Client: The target is a bacterial TNase-like domain-containing protein.

Target sequence: MRIESGLIVRKYLFYFSVFFLTILSSGFLSGRPLLAHEWFHVKWVNDGDTILLADGRHVRYIGINAPEIDHENKKAEVFGYEAKKYNQTLVLYKMVRLEFDKETHDRYGRTLAYVFLSNGVFVNKVLIEQGYAYCLSRRPNIKYDSVLLQSQRDAMSAKRKIWSNWKEKKRRYWGNRRSKRFHYTTCSFGKMIARENKIVFLRMWDAFRAGYAPCKKCMVRGVGEN

Starting minibinder: MTELRRYLFENQDPEESQEERFRKRYERIMNHFGEEMHGFHEDTDDLKRKGEPITERLLLSYMKAFMEGFEELFELMEEVVEYYERK

A model of the two together, with the target as the first chain:
């Protein structure tokens, strides 16, 4: 058999390939990926529930909604910039891990994720827990809905931030069990709720405590406004 | 099977009449339309607030969701007509 330079190099590539495949197979056979979590650098914080990664992806936090900041056509909601600032202290210029749910992108094309710090901090949960965001359930991405709701109940009980100085008049609201939205009884979207999904609340506080979020059509005022 | 179709036929009560099943299915379709209309308003209001245009991606996504609802509504209407024509 003739031995050529190309044959020797192929033997080395073969041995490195087998070694590499053996390492990957060993990790895979243990039922856990050999690779650790993939980490992404946060380049910018848009607001209290949206960030920009260094790889160019806009990430929208699943299951939460923060008060709005100033935009060209509308003034900031109460706590909007404080929520943004708090999100900045959590994640800006740090490495984060993304965990996905059933839908990985919204209808804007943003990445939908649960976001974690290297020390295990669950960013979506902390923003709720500290009163800088409220639960916003949206099917089918409901994996951590109960965890987020318990954190919201804790923030409400402690009267943190958006829950501080809460005042409202009793009035009737229609909740939709499927969408987790609540409406004034005069709302056209509220009138389309299936009877099996309709629930009545007498206070917005009770709707929030049950994990419902306000309809943006009929309830135009932001959370934390009296 | 679509997410909407799964919703329309989940949690069936075997003791319900066919008329009750039709009514529930109709109400679930209307519930779907209400949710999608509200979502469209939320998303377009967010864009308006930011001074950003409605994208083709966003519009197409909602149009597909509305079309899905109409397909299910027409299927229901066909079944209702057939049922009462036999009765």

Consultant: Every structure and binding outcome here is predicted rather than measured.

Client: What does D43E do to the binder?

Consultant: Asp43 lies against the target's Tyr108 and hydrogen-bonds to it. The replacement is predicted to be tolerated, without gain, so the start remains the working design. Glu43 loses those contacts and nears the target's like-charged Asp106, but binder Glu52 and Thr55 pick up Tyr108, perhaps compensating.

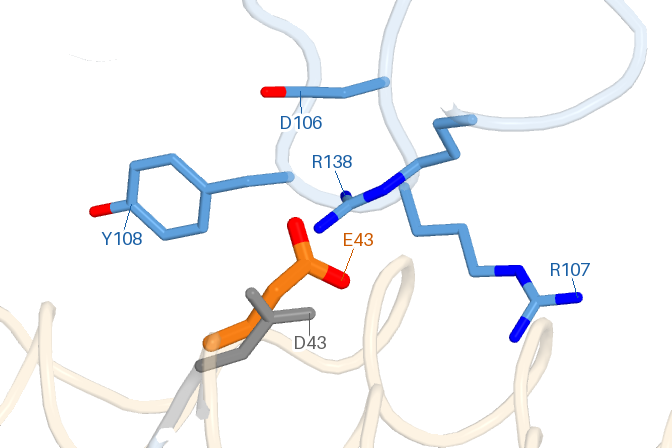
D43E is shown with the old side chain gray, the new one orange, and target Asp106, Arg107, Tyr108 and Arg138 blue. The close-ups each come from a single predicted structure, whose polar contacts are dashed; some don't hold up in repeat predictions, and the text doesn't count them.

Client: And E42K+L58M?

Consultant: Glu42 and Leu58 touch the target's Lys216 and Arg107, respectively. Computed binding goes down sharply, and no reliable complex emerges. Placing lysine beside lysine may cause repulsion, though either replacement could be responsible.

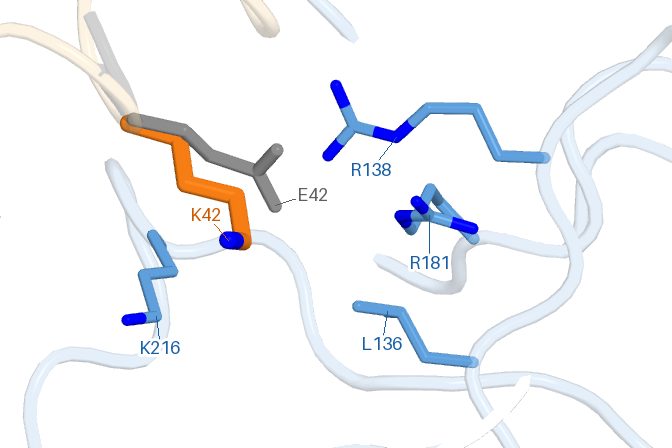
E42K is overlaid on the earlier pose, near target Arg138, Arg181 and Lys216.

Client: What about E35A+H41F?

Consultant: Glu35 pairs with the target's Arg178 and hydrogen-bonds to Asn176 and Ser179; binder His41 rests against target Phe189 and Lys217. Predicted affinity is much lower, leaving the binder's placement uncertain. Alanine cannot keep that polar network, a plausible cause that this pair doesn't isolate.

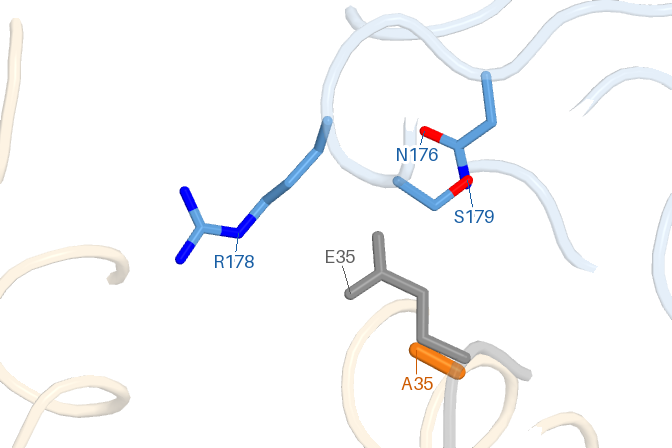
E35A appears with target Asn176, Arg178 and Ser179.

Client: How does Y7R+R49Y fare?

Consultant: Tyr7 contacts the target's Arg178 and Asn197, while Arg49 meets its His71, Asn73 and Lys74. This variant is a far poorer predicted binder, without a dependable pose. Arg7 might repel Arg178, but its share of the loss is unknown.

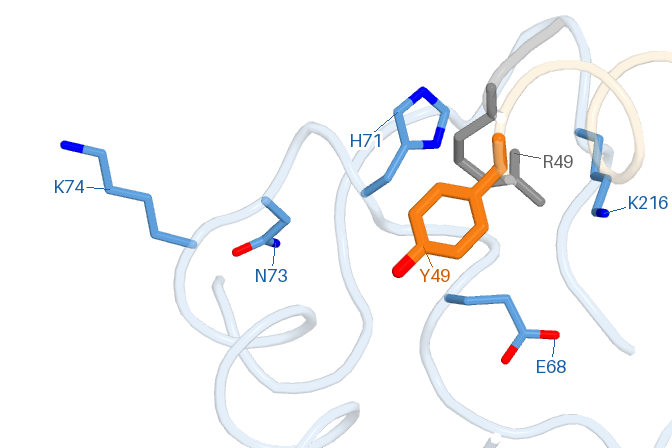
R49Y appears with target His71, Asn73 and Lys74.

Client: And R49E+R57K?

Consultant: Arg49 sits near the target's like-charged Lys74, and Arg57 against its Gly109. Computed binding holds level, so neither replacement is kept. Glu49 forms a salt bridge with Lys74, possibly offset by Lys57 only grazing the target and binder Asp46 losing its hydrogen bond to target Tyr108.

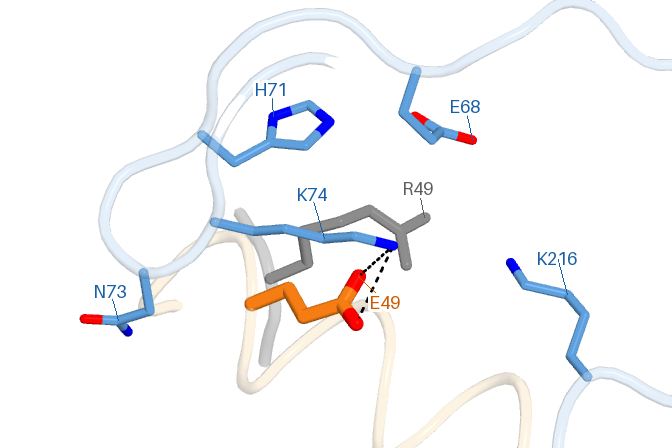
R49E is drawn beside target His71, Asn73 and Lys74.

Client: What happens with H38F+D43E?

Consultant: His38 nestles against the target's Phe189 and Cys215 and hydrogen-bonds to the Lys216 backbone; Asp43 holds target Tyr108. The pair is predicted to be severely damaging, with no settled arrangement. Since D43E alone is tolerated, suspicion falls on phenylalanine, whose ring lacks histidine's hydrogen-bonding nitrogens.

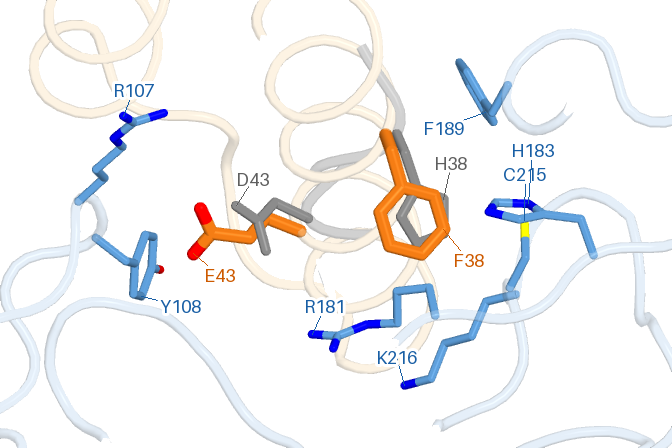
H38F+D43E is shown with target Tyr108, Phe189, Cys215 and Lys216.

Client: What of R23Q+E27Y?

Consultant: Both original residues touch the target's Arg195, Glu27 through a salt bridge and a hydrogen bond to its backbone. Predicted affinity is far lower, and the new contacts are unresolved. Losing the acid may outweigh any relief of repulsion between the arginines.

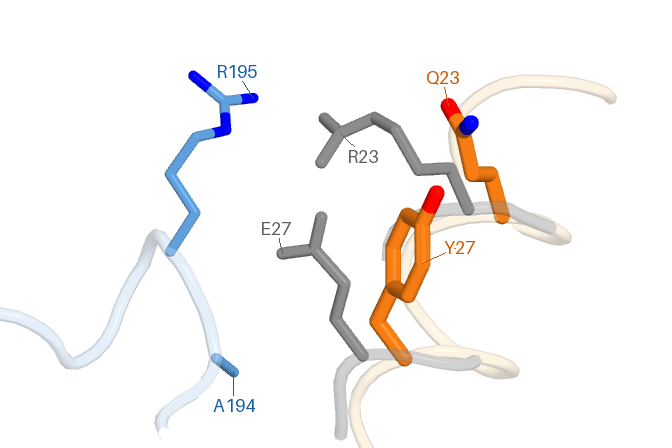
R23Q+E27Y appears beside target Ala194 and Arg195.

Client: And Y7F+E36D?

Consultant: Tyr7 hydrogen-bonds to the target's Asn197, and Glu36 pairs with its Arg107. Together the replacements are predicted to impair binding greatly, and no clear pose remains. Both are conservative, but the missing hydroxyl or the shorter acid could break a polar link.

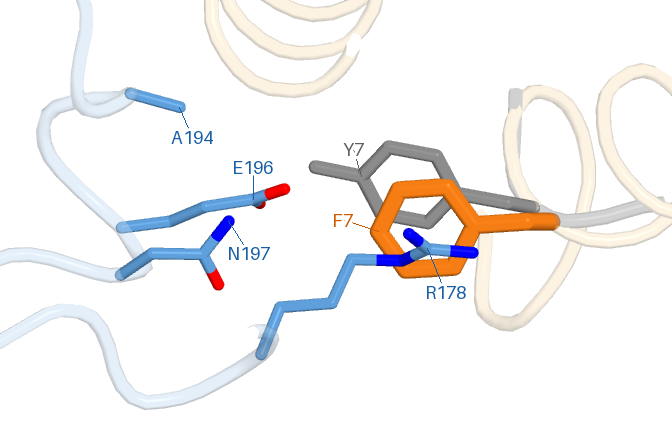
Y7F is overlaid on the earlier pose, near target Arg178 and Asn197.

Client: How about R28K+L58Q?

Consultant: Arg28 forms a salt bridge with the target's Glu196, and Leu58 leans on its Arg107. Computed binding goes down steeply, with no trustworthy geometry. Lysine preserves the charge, so arginine's shape or leucine's nonpolar surface may matter.

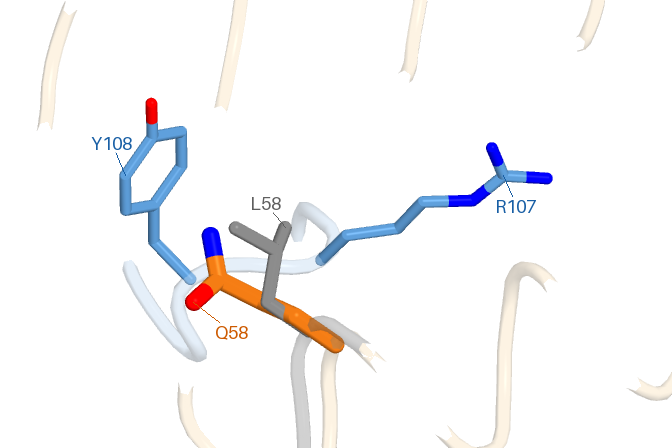
L58Q is drawn with target Arg107 and Tyr108.

Client: What does R28Y do alone?

Consultant: It replaces that same partner of the target's Glu196. The variant is a much poorer predicted binder and cannot be placed reliably. The loss belongs to this position, probably because tyrosine cannot supply the salt bridge.

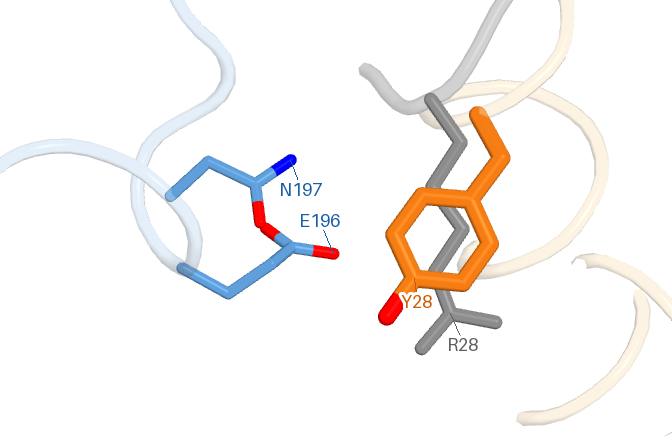
R28Y appears with target Glu196 and Asn197.

Client: And Q18E+H41Y?

Consultant: Gln18 has no consistent target contact; His41 lies against the target's Phe189 and Lys217. Predicted affinity is higher, and this becomes the working design. Tyr41 keeps both partners, Glu18 stays uninvolved, and binder Glu35 gains a salt bridge to target Arg139. The larger ring may fit better, although the added negative charge could also suit this basic site.

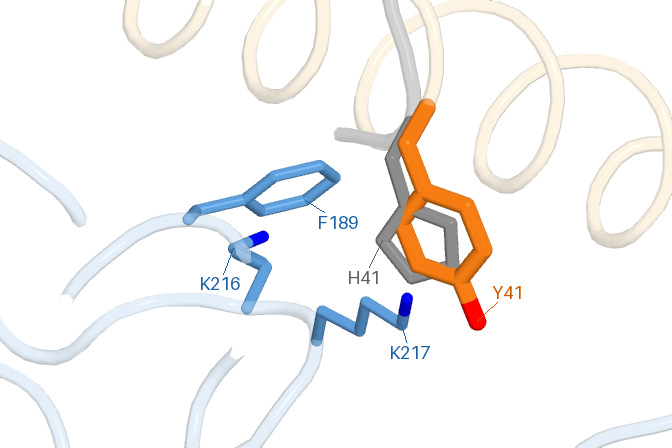
H41Y is shown with target Phe189, Lys216 and Lys217.

Client: What about N31D?

Consultant: Asn31 hydrogen-bonds to the target's Asn176, Asn197 and the backbones of Met192 and Ala194. Computed binding is essentially unchanged, so the working design stands. The similarly shaped Asp31 retains most of these bonds, which may explain it. Binder Glu35 meanwhile trades its salt bridges for a hydrogen bond to target Ser179.

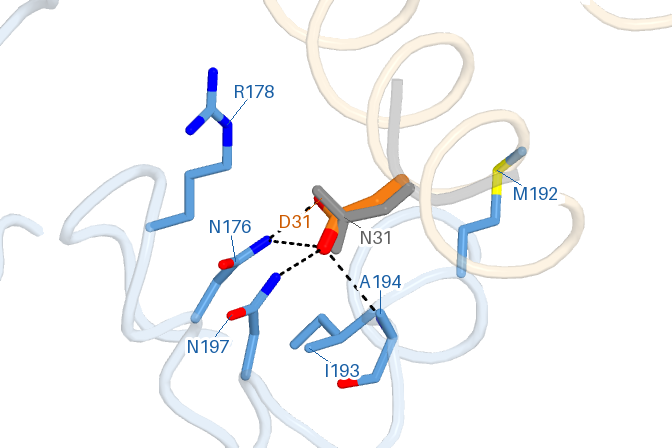
N31D is drawn among target Asn176, Met192, Ala194 and Asn197.

Client: How does E35A+S61T fare?

Consultant: Glu35 bridges the target's Arg139 and Arg178, and Ser61 hydrogen-bonds to its Arg107. The pair is predicted to be very damaging, yielding no credible complex. Both variants containing E35A fare badly, which suggests the glutamate matters, but neither isolates it.

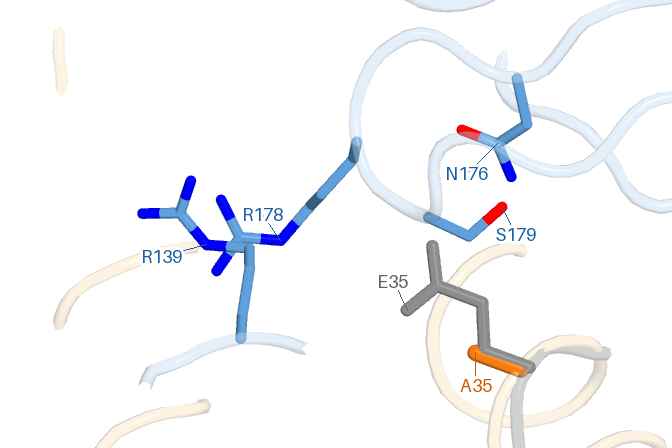
E35A appears with target Arg139, Asn176, Arg178 and Ser179.

Client: And N31D+F33L?

Consultant: Asn31 has the hydrogen bonds just described, while Phe33 only brushes the target's Met192. Computed binding goes up, and both replacements join the working design. Asp31 adds contact with target Ile193, and Leu33 remains peripheral. Since N31D alone is neutral, leucine seems to make the difference, at least alongside Asp31, though its contacts don't explain why.

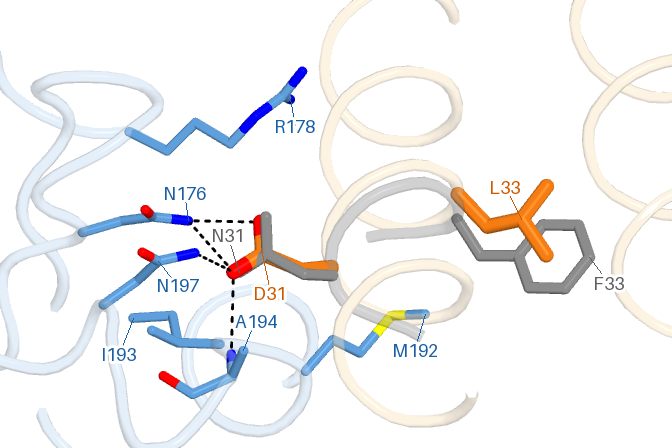
N31D+F33L is shown with target Asn176, Met192, Ile193 and Asn197.

Client: What happens with E52F?

Consultant: Glu52, in a binder loop, makes no lasting contact with the target. The replacement is predicted to be advantageous and enters the working design. Phe52 settles against the target's His58 and Tyr108, probably burying aromatic surface that glutamate leaves unused. That apparently outweighs binder Asp43 losing its hydrogen bonds to Tyr108.

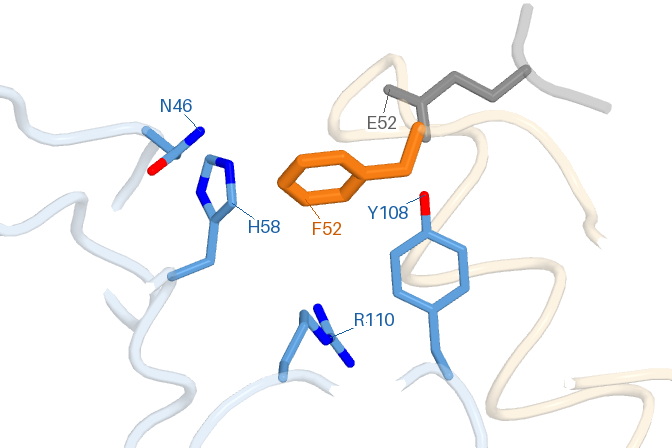
E52F is shown near target His58 and Tyr108, with the old binder overlaid on the new pose.

Client: What of E27I+L33F?

Consultant: Glu27 grips the target's Arg195 and touches Ala194; Leu33 skims its Met192. Predicted affinity is much lower. Ile27 retains only Ala194, binder Arg23 also leaves Arg195, and Phe33 stays marginal. The lost salt bridge is a likely cause, but undoing F33L may contribute.

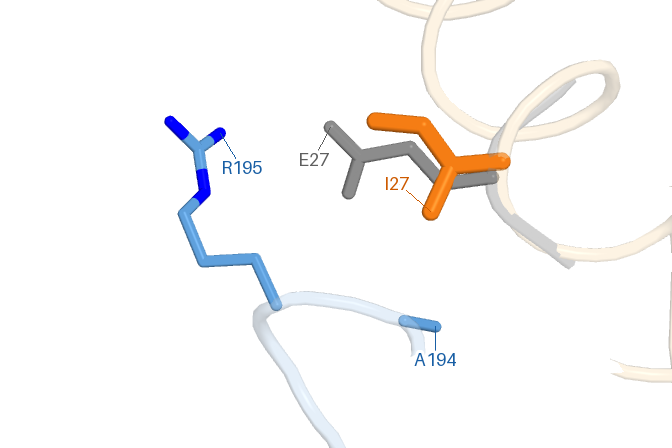
E27I appears beside target Ala194 and Arg195.

Client: And M30I+K50S?

Consultant: Met30 scarcely reaches the target's Met192. Lys50 pairs with target Asp47 and Asp49 but also lies near Arg60 and Arg110. Computed binding stays about the same, so neither replacement is adopted. Ile30 now rests on Met192, and Ser50 hydrogen-bonds to target Asp47 and Thr50. Binder Arg49 takes over the salt bridges, perhaps making the lysine dispensable.

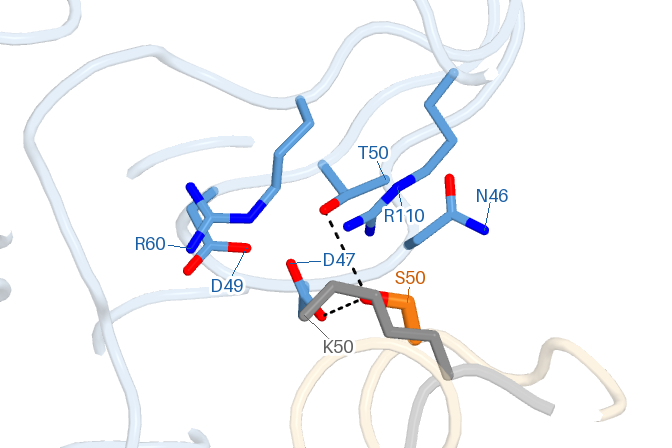
K50S is drawn among target Asp47, Asp49, Thr50, Arg60 and Arg110.

Client: Which design comes out best overall?

Consultant: The one carrying Q18E+N31D+F33L+H41Y+E52F. It is a far better predicted binder than the start, and its interface is modelled with confidence.

Final sequence: MTELRRYLFENQDPEESEEERFRKRYERIMDHLGEEMHGFYEDTDDLKRKGFPITERLLLSYMKAFMEGFEELFELMEEVVEYYERK

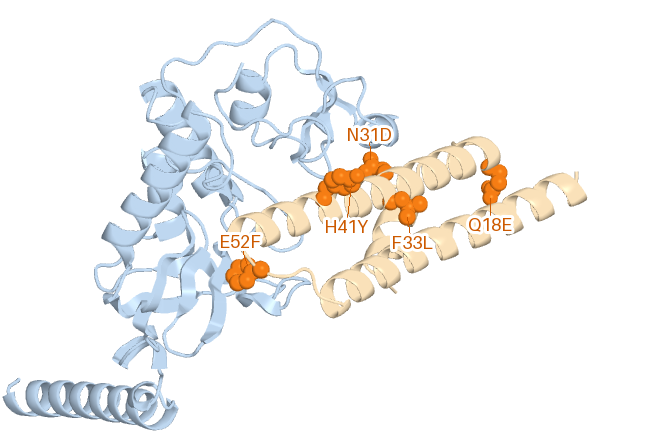
The whole final complex shows the target in pale blue, the binder in pale orange, and side chains differing from the start as orange spheres.

Client: So what does this target want from a binder?

Consultant: The predictions favor acids along the binder's second helix, facing a largely basic surface. Glu27, Glu35 and Glu36 pair with the target's Arg195, Arg139 and Arg107, respectively, and Glu42 with its Arg138 and Arg181. The charges run the other way at binder Arg28, which meets target Glu196; tyrosine there is enough to lower predicted affinity sharply.

They also favor rings at particular spots: Phe52 against the target's His58 and Tyr108, the clearest single gain, and His38 and Tyr41 around its Phe189. Binder position 31 suits a small hydrogen-bonding side chain, with leucine preferred at 33 alongside Asp31. Tyr7 supports the interface at target Arg178 and Asn197, as do Leu58 and Ser61 at target Arg107.

Binder positions 30, 43, 49, 50 and 57 accept some change without predicted gain. Avoid stripping the acids at 27 and 35, placing positive charge at 7 or 42, or assuming that similar residues are interchangeable at 36, 38, 58 or 61. Those cautions come from paired replacements, so the blame at any one position remains an inference.